The site on ribonuclease VapC32 from Mycobacterium tuberculosis poses a problem of mixed chemistry. Its helices present leucines, valines and a tryptophan, interspersed with charged side chains, amides and exposed loop backbone. A binder has to cover the nonpolar surface while leaving the polar groups either solvated or paired. Here the candidate is a 67-residue minibinder that meets the site with two helices.

Target: MILVDTSVWIEHLRAADARLVELLGDDEAGCHPLVIEELALGSIKQRDVVLDLLANLYQFPVVTHDEVLRLVGRRRLWGRGLGAVDANLLGSVALVGGARLWTRDKRLKAACAESGVALAEEVS

Starting binder: SELARLRRKLRRLLQEMWANITLIIDANKAGSEGAKKEEARVIERLKELIAQVDQAKKEVAAAEARQ

The two are predicted to dock like this:
């Protein structure tokens, strides 16, 4: 199961990504409630349809407030330009065995490497 | 087997459902009146597909529980 973050969804909605299309057809792409919230705040066309499709995906568990703060302190995630959603995604992927995070954000990629969270490789 | 048939059905529905989102993306880029009519047709089909996928997932889960 690959957690697809907001940055990847935004690019896919602008220009379809062939790898994401394959993962979606194979039911191997997962979403996250906080990623849906971020996308819902954006200017997406056909909002209701897109949000309904995202909700149909496997949903990663949301990490609690206390556990996010514990993760941020333990893994020294503060002061690096990460958002609150980014920290939750890191914790969420770690909760699901064999899961990987797909992101285009270099700062989030670096945090994954330091936290031992597996990254999905992009096809360029 | 019945479970194998249900799993193939679910996979085909998922492939069709997500292929329709690609059509919406392409129609939004084009912006023509023909593209807008095609987009409306695809949205209606997507609503049907979402319901069919939900039902197919339940059928697969029920068949898995009986295995």
């Amino acid at each position: 199961m690959i957690l697809v973050d907001t940055s990847v969804w935004i690019e896919h909605l602008r220009a379809a990504d062939a790898r994401l299309v394959e993962l979606l057809g194979d039911d191997e792409a997962g979403c996250h409630p906080l990623v849906i919230e971020e996308l819902a705040l954006g200017s997406i066309k056909q909002r209701d349809v897109v949000l309904d499709l995202l909700a149909n995906l496997y949903q990663f568990p949301v990490v609690t407030h206390d556990e996010v703060l514990r993760l941020v302190g333990r893994r020294r995630l503060w002061g690096r330009g990460l958002g609150a959603v980014d920290a939750n995604l890191l914790g969420s992927v770690a909760l699901v065995g064999g899961a990987r995070l797909w992101t285009r954000d270099k700062r989030l990629k670096a945090a994954c490497a330091e936290s031992g969270v597996a990254l999905a490789e992009e096809v360029s | 087997s019945e479970l194998a048939r249900l799993r193939r059905k679910l996979r085909r529905l998922l492939q069709e459902m997500w292929a329709n989102i690609t059509l919406i993306i392409d129609a939004n880029k084009a912006g023509s009146e023909g593209a807008k009519k095609e987009e409306a047709r695809v949205i209606e089909r997507l609503k049907e597909l979402i319901a069919q996928v939900d039902q197919a997932k339940k059928e697969v889960a029920a068949a898995e529980a009986r295995q």

All structures and changes in binding come from calculation, not experiment. Each mutant is built on and compared with the baseline, the best design so far. Mutations are always in the binder, and the residues they contact are the target's.

## Q15H

Gln15, on helix 1, rests against target Gly25. With histidine, predicted binding is essentially unchanged. The ring keeps Gly25 and also reaches Val21 and Glu22, but the wider contact brings no evident benefit, and the starting design remains the baseline.

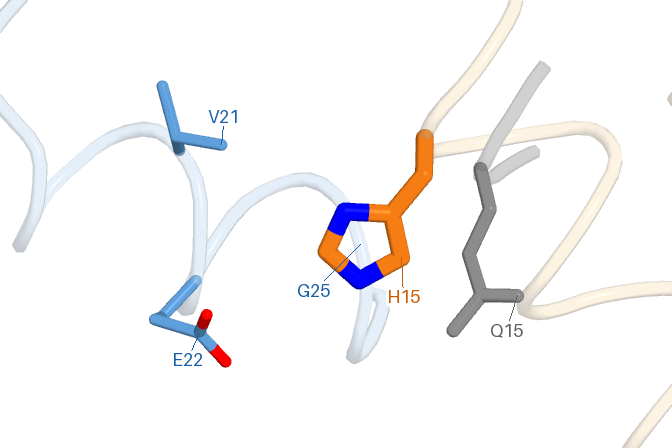
Q15H beside target Val21, Glu22 and Gly25, with the old side chain gray, the new one orange and target residues blue. Here and below, any dashes link polar atoms that lie close in one sampled model; some don't hold up in repeat predictions, and the text doesn't count them.

## V53S

Val53, on helix 2, only grazes target Asn56. The calculation is indifferent to serine, so valine stays. Serine makes the same marginal contact, suggesting that this position contributes little.

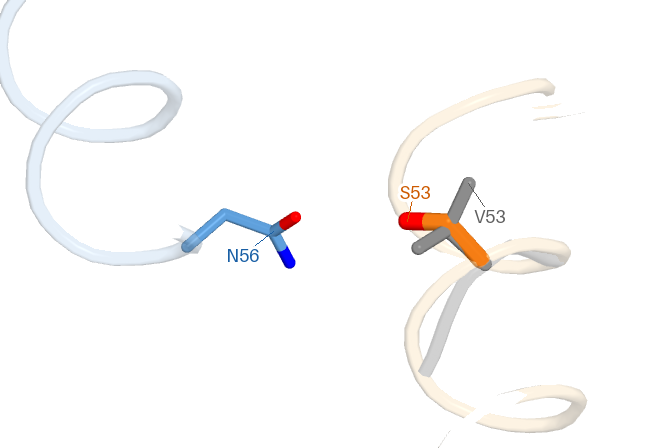
V53S near target Asn56.

## K29R

Lys29 donates a hydrogen bond to the backbone of target Arg14. Arginine performs about equally in silico and is not adopted. It merely brushes Arg14 and Ala15, so that particular bond appears dispensable.

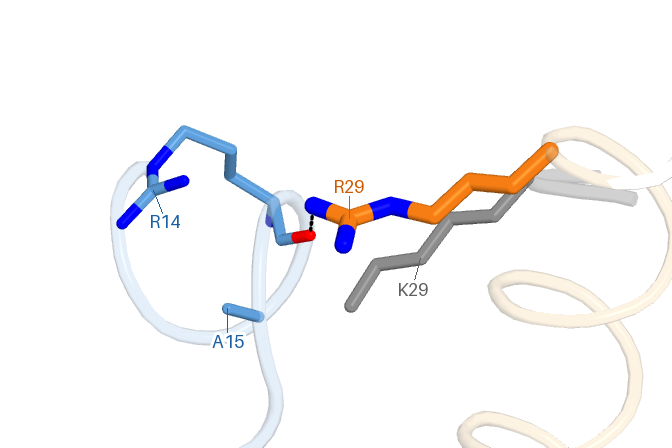
K29R with target Arg14 and Ala15.

## L14N

Leu14 lies against target Asp27. Asparagine leaves predicted binding much the same, and the baseline stands. The amide sits loosely near target Leu24, Gly25 and Asp27, which implies that close hydrophobic packing is optional here.

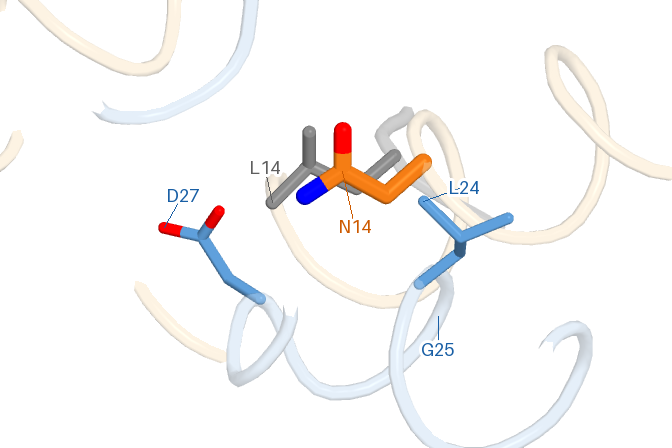
L14N among target Leu24, Gly25 and Asp27.

## N28D

Asn28 contacts target Lys45. Aspartate is computed to be neutral in effect, and asparagine is retained. The carboxylate lies against Lys45 without forming a salt bridge, perhaps explaining why the complementary charge earns nothing.

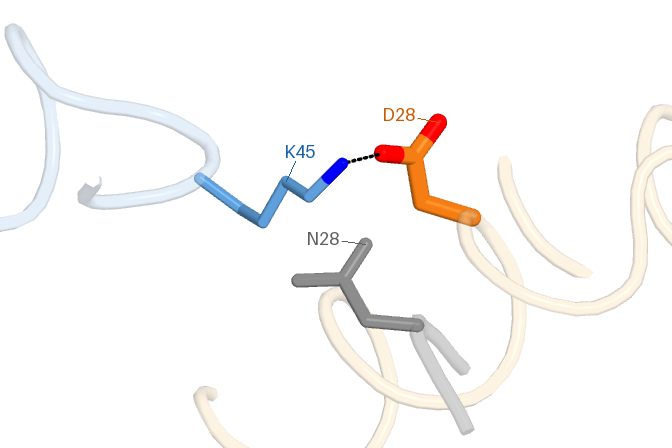
N28D next to target Lys45.

## I50L

Ile50, on helix 2, meets target Leu53. The leucine mutant is a better predicted binder and becomes the baseline. Leu50 spans Asp52, Leu53 and Asn56. Moving the branch one carbon outward probably fits the same volume more closely to the target helix.

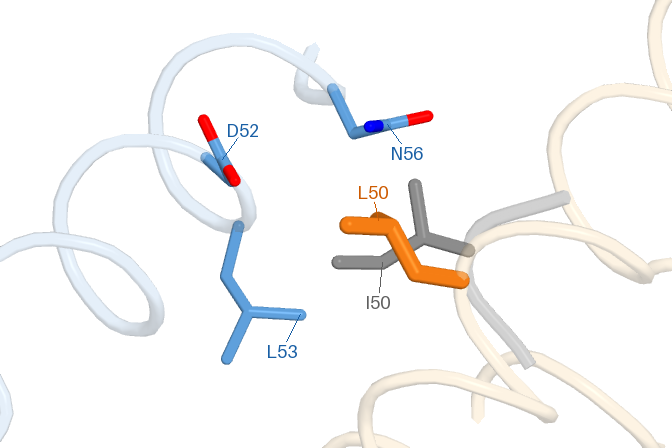
I50L facing target Asp52, Leu53 and Asn56.

## L14E

Leu14, still against target Asp27, now becomes glutamate. Predicted binding is far weaker, and the mutation is dropped. The complex cannot be modelled reliably, so its contacts are unknown. Since neutral asparagine is tolerated, repulsion from Asp27 is a likelier cause than the loss of leucine.

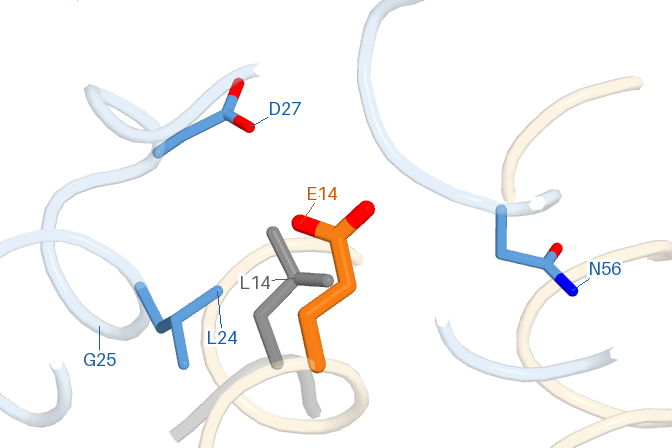
L14E with target Leu24, Gly25, Asp27 and Asn56.

## I43V

Ile43 leans on target Gln46. Valine is favored by the calculation and carried forward. It keeps that contact, while binder Ile24 now reaches Gln46 too. Removing one carbon may let both binder helices settle around the glutamine.

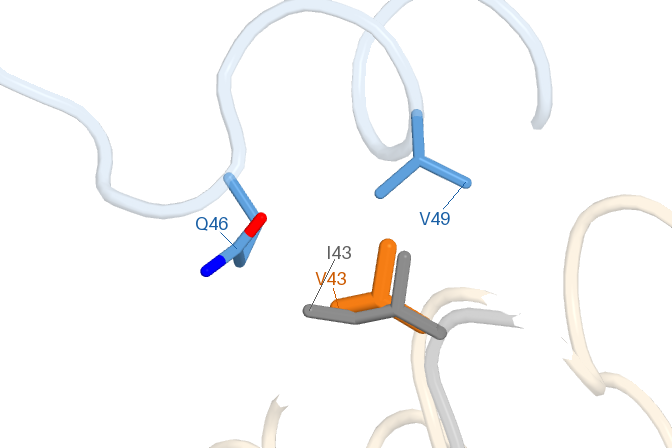
I43V beside target Gln46 and Val49.

## L50M

In this baseline, Leu50 sits against target Asp52 and Asn56. Methionine underperforms badly in silico, so leucine stays. Met50 touches Asp52 and Leu53 but gives up Asn56, and contacts shift on both binder helices. With isoleucine also inferior, leucine's shape seems to matter more than hydrophobicity alone.

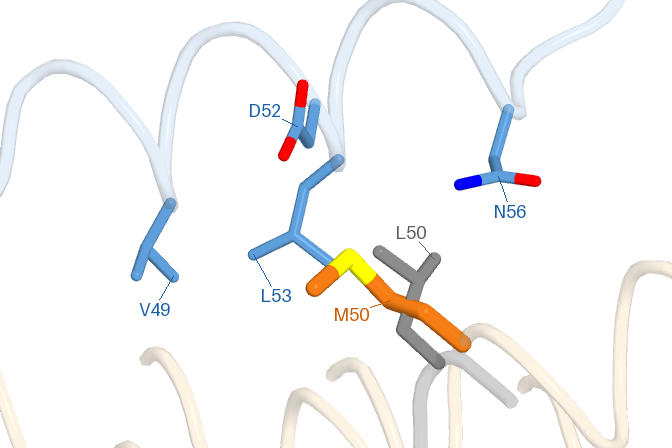
L50M with target Val49, Asp52, Leu53 and Asn56.

## L46H

Leu46 makes a nonpolar contact with target Val49. Histidine is computed to be highly unfavorable and is discarded. No dependable binding arrangement emerges, but burying a polar imidazole against this aliphatic surface would plausibly cost hydration without repaying it.

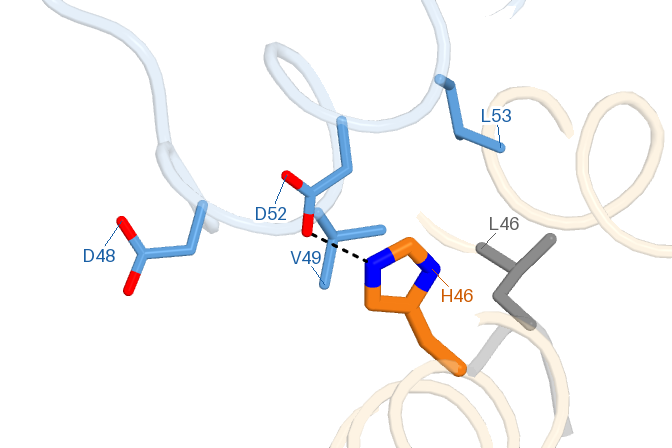
L46H near target Asp48, Val49, Asp52 and Leu53.

## I24L

Binder Ile24 adjoins target Gln46. With leucine, predicted binding is much stronger, giving a new baseline. Leu24 keeps the contact, and binder Asn28 gains a hydrogen bond to Gln46, although binder Arg11 loses its salt bridge to target Asp26. Leucine may help seat the glutamine, and its greater helix propensity could also contribute.

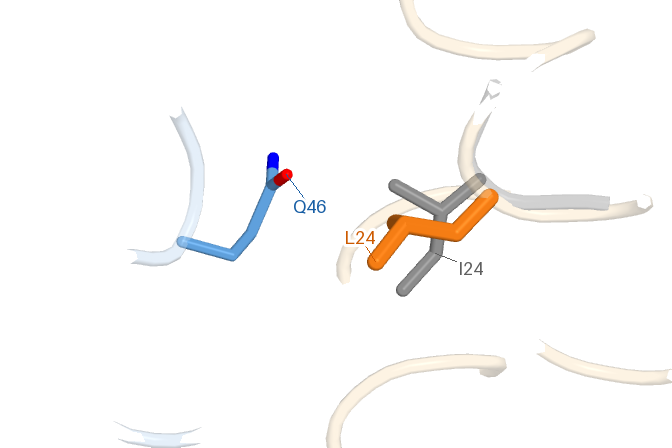
I24L beside target Gln46.

## N28S

Asn28 now touches target Lys45 and hydrogen-bonds to Gln46. Serine makes a poorer predicted binder and is not kept. It loses the bond and scarcely reaches Lys45. Given the earlier tolerance of aspartate, serine is probably too short.

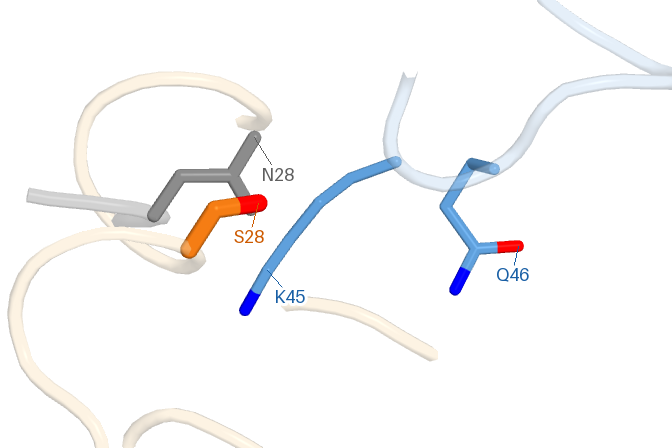
N28S with target Lys45 and Gln46.

## R11D

Arg11 lies along target Asp26 and hydrogen-bonds to its backbone. The calculation disfavors aspartate, so arginine remains. Asp11 finds no persistent partner, and the shorter, negative side chain presumably suits this acidic loop less well.

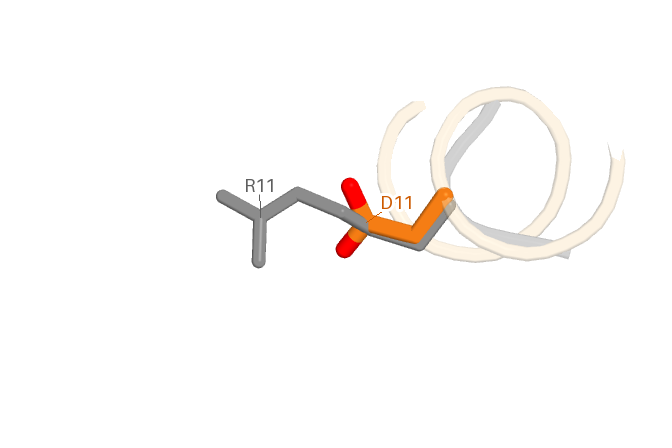
R11D, with the old binder superimposed on the new pose and no target residue close enough to draw.

## K29M

Lys29 by now only skims target Arg14 and Ala15. Predicted binding is weaker with methionine, leaving the baseline unchanged. Met29 still brushes Arg14, and the contacts do not explain the loss. Arginine's earlier tolerance suggests a preference for positive charge or polarity.

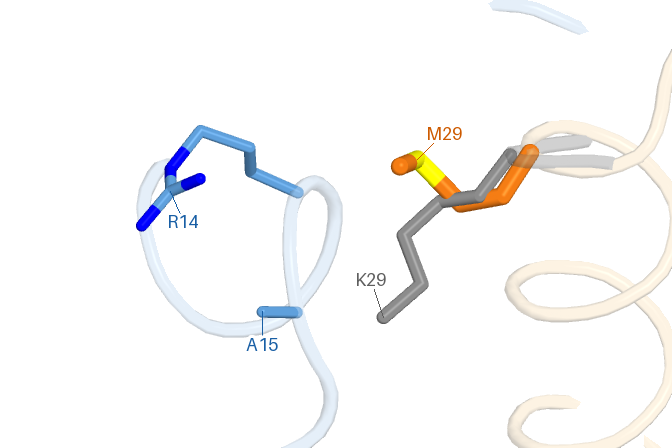
K29M near target Arg14 and Ala15.

## K29G

The same lysine, at the fringe of target Arg14 and Ala15, becomes glycine. This mutant is a far poorer predicted binder and is set aside. Gly29 makes no lasting contact, and binder Asn28 loses its bond to target Gln46. Beyond removing the charge, glycine probably loosens this end of helix 1.

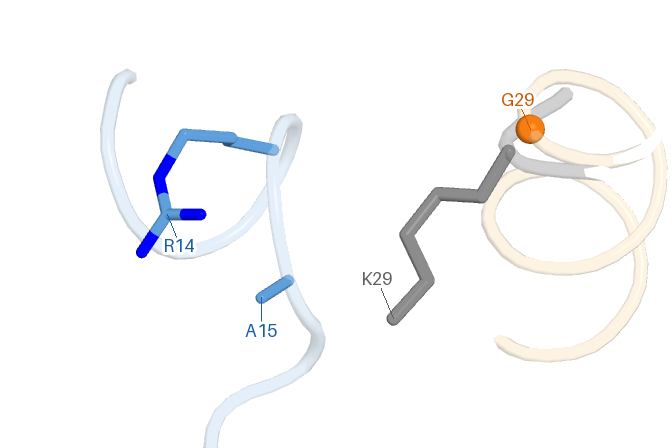
K29G with target Arg14 and Ala15.

## T22G

Thr22 rests on target Ala16. Glycine underperforms in silico, and threonine is retained. Gly22 hardly reaches Ala16, binder Ile25 leaves target His12, and the bond from binder Asn28 to Gln46 disappears again. Lost packing and a more flexible helix could both be responsible.

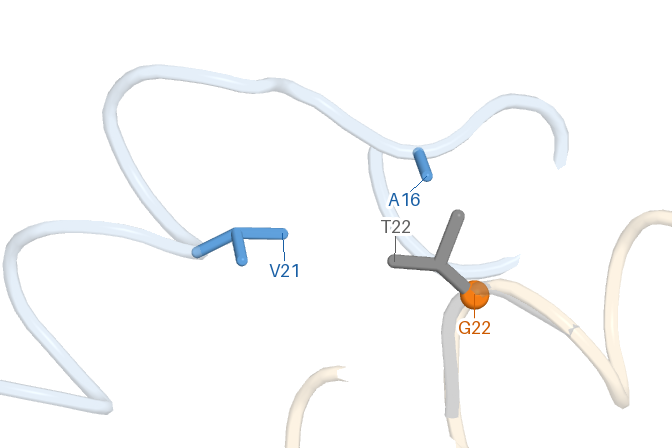
T22G near target Ala16 and Val21.

## I21F

Ile21 contacts target Leu53. Phenylalanine is computed to be favorable and joins the baseline. Its ring touches both Leu13 and Leu53, apparently bridging two parts of the nonpolar surface. Neighboring contacts rearrange: binder Leu46 regains target Leu53, for example, while binder Trp18 leaves target Trp9.

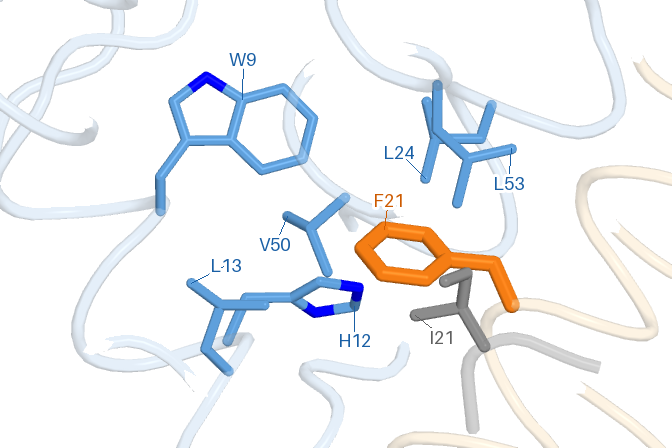
I21F among target Trp9, His12, Leu13, Leu24, Val50 and Leu53.

## What the predictions favor

Best design overall: SELARLRRKLRRLLQEMWANFTLLIDANKAGSEGAKKEEARVVERLKELLAQVDQAKKEVAAAEARQ

It carries I21F, I24L, I43V and I50L. Its predicted binding is far stronger than that of the starting design, and its interface is modelled with confidence.

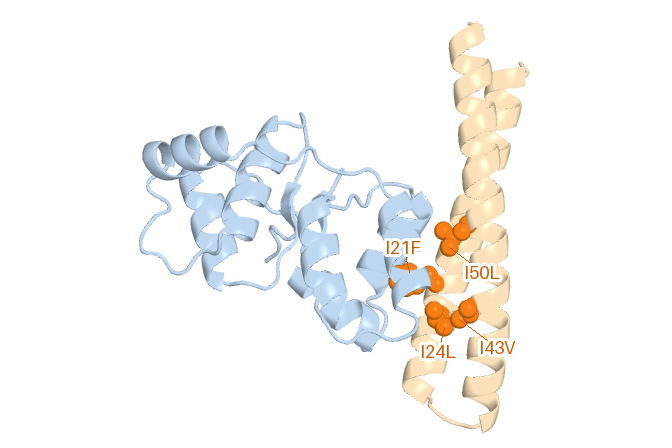
The final complex, with the target pale blue, the binder pale orange and side chains that differ from the start as orange spheres.

The predictions favor a hydrophobic center around target Leu53, formed by binder Met17, Trp18, Phe21, Leu46 and Leu50, with Ile25 covering target His12 and Leu13. Within it, they prefer an aromatic ring at 21, leucine over histidine at 46, and leucine over isoleucine or methionine at 50. Positions 17, 18 and 25 are untested, so their roles rest on modelled contacts alone.

Around target Gln46, the preferred binder set is leucine at 24, the smaller valine at 43, and a polar side chain of asparagine's length at 28. At the rim, the calculation favors keeping long, basic residues at 11 and 29, while 15 and 53 tolerate the substitutions tried. It argues against acidic residues at 11 and 14, near target Asp26 and Asp27, against a polar ring at 46, and against glycine at 22 or 29 in the first helix.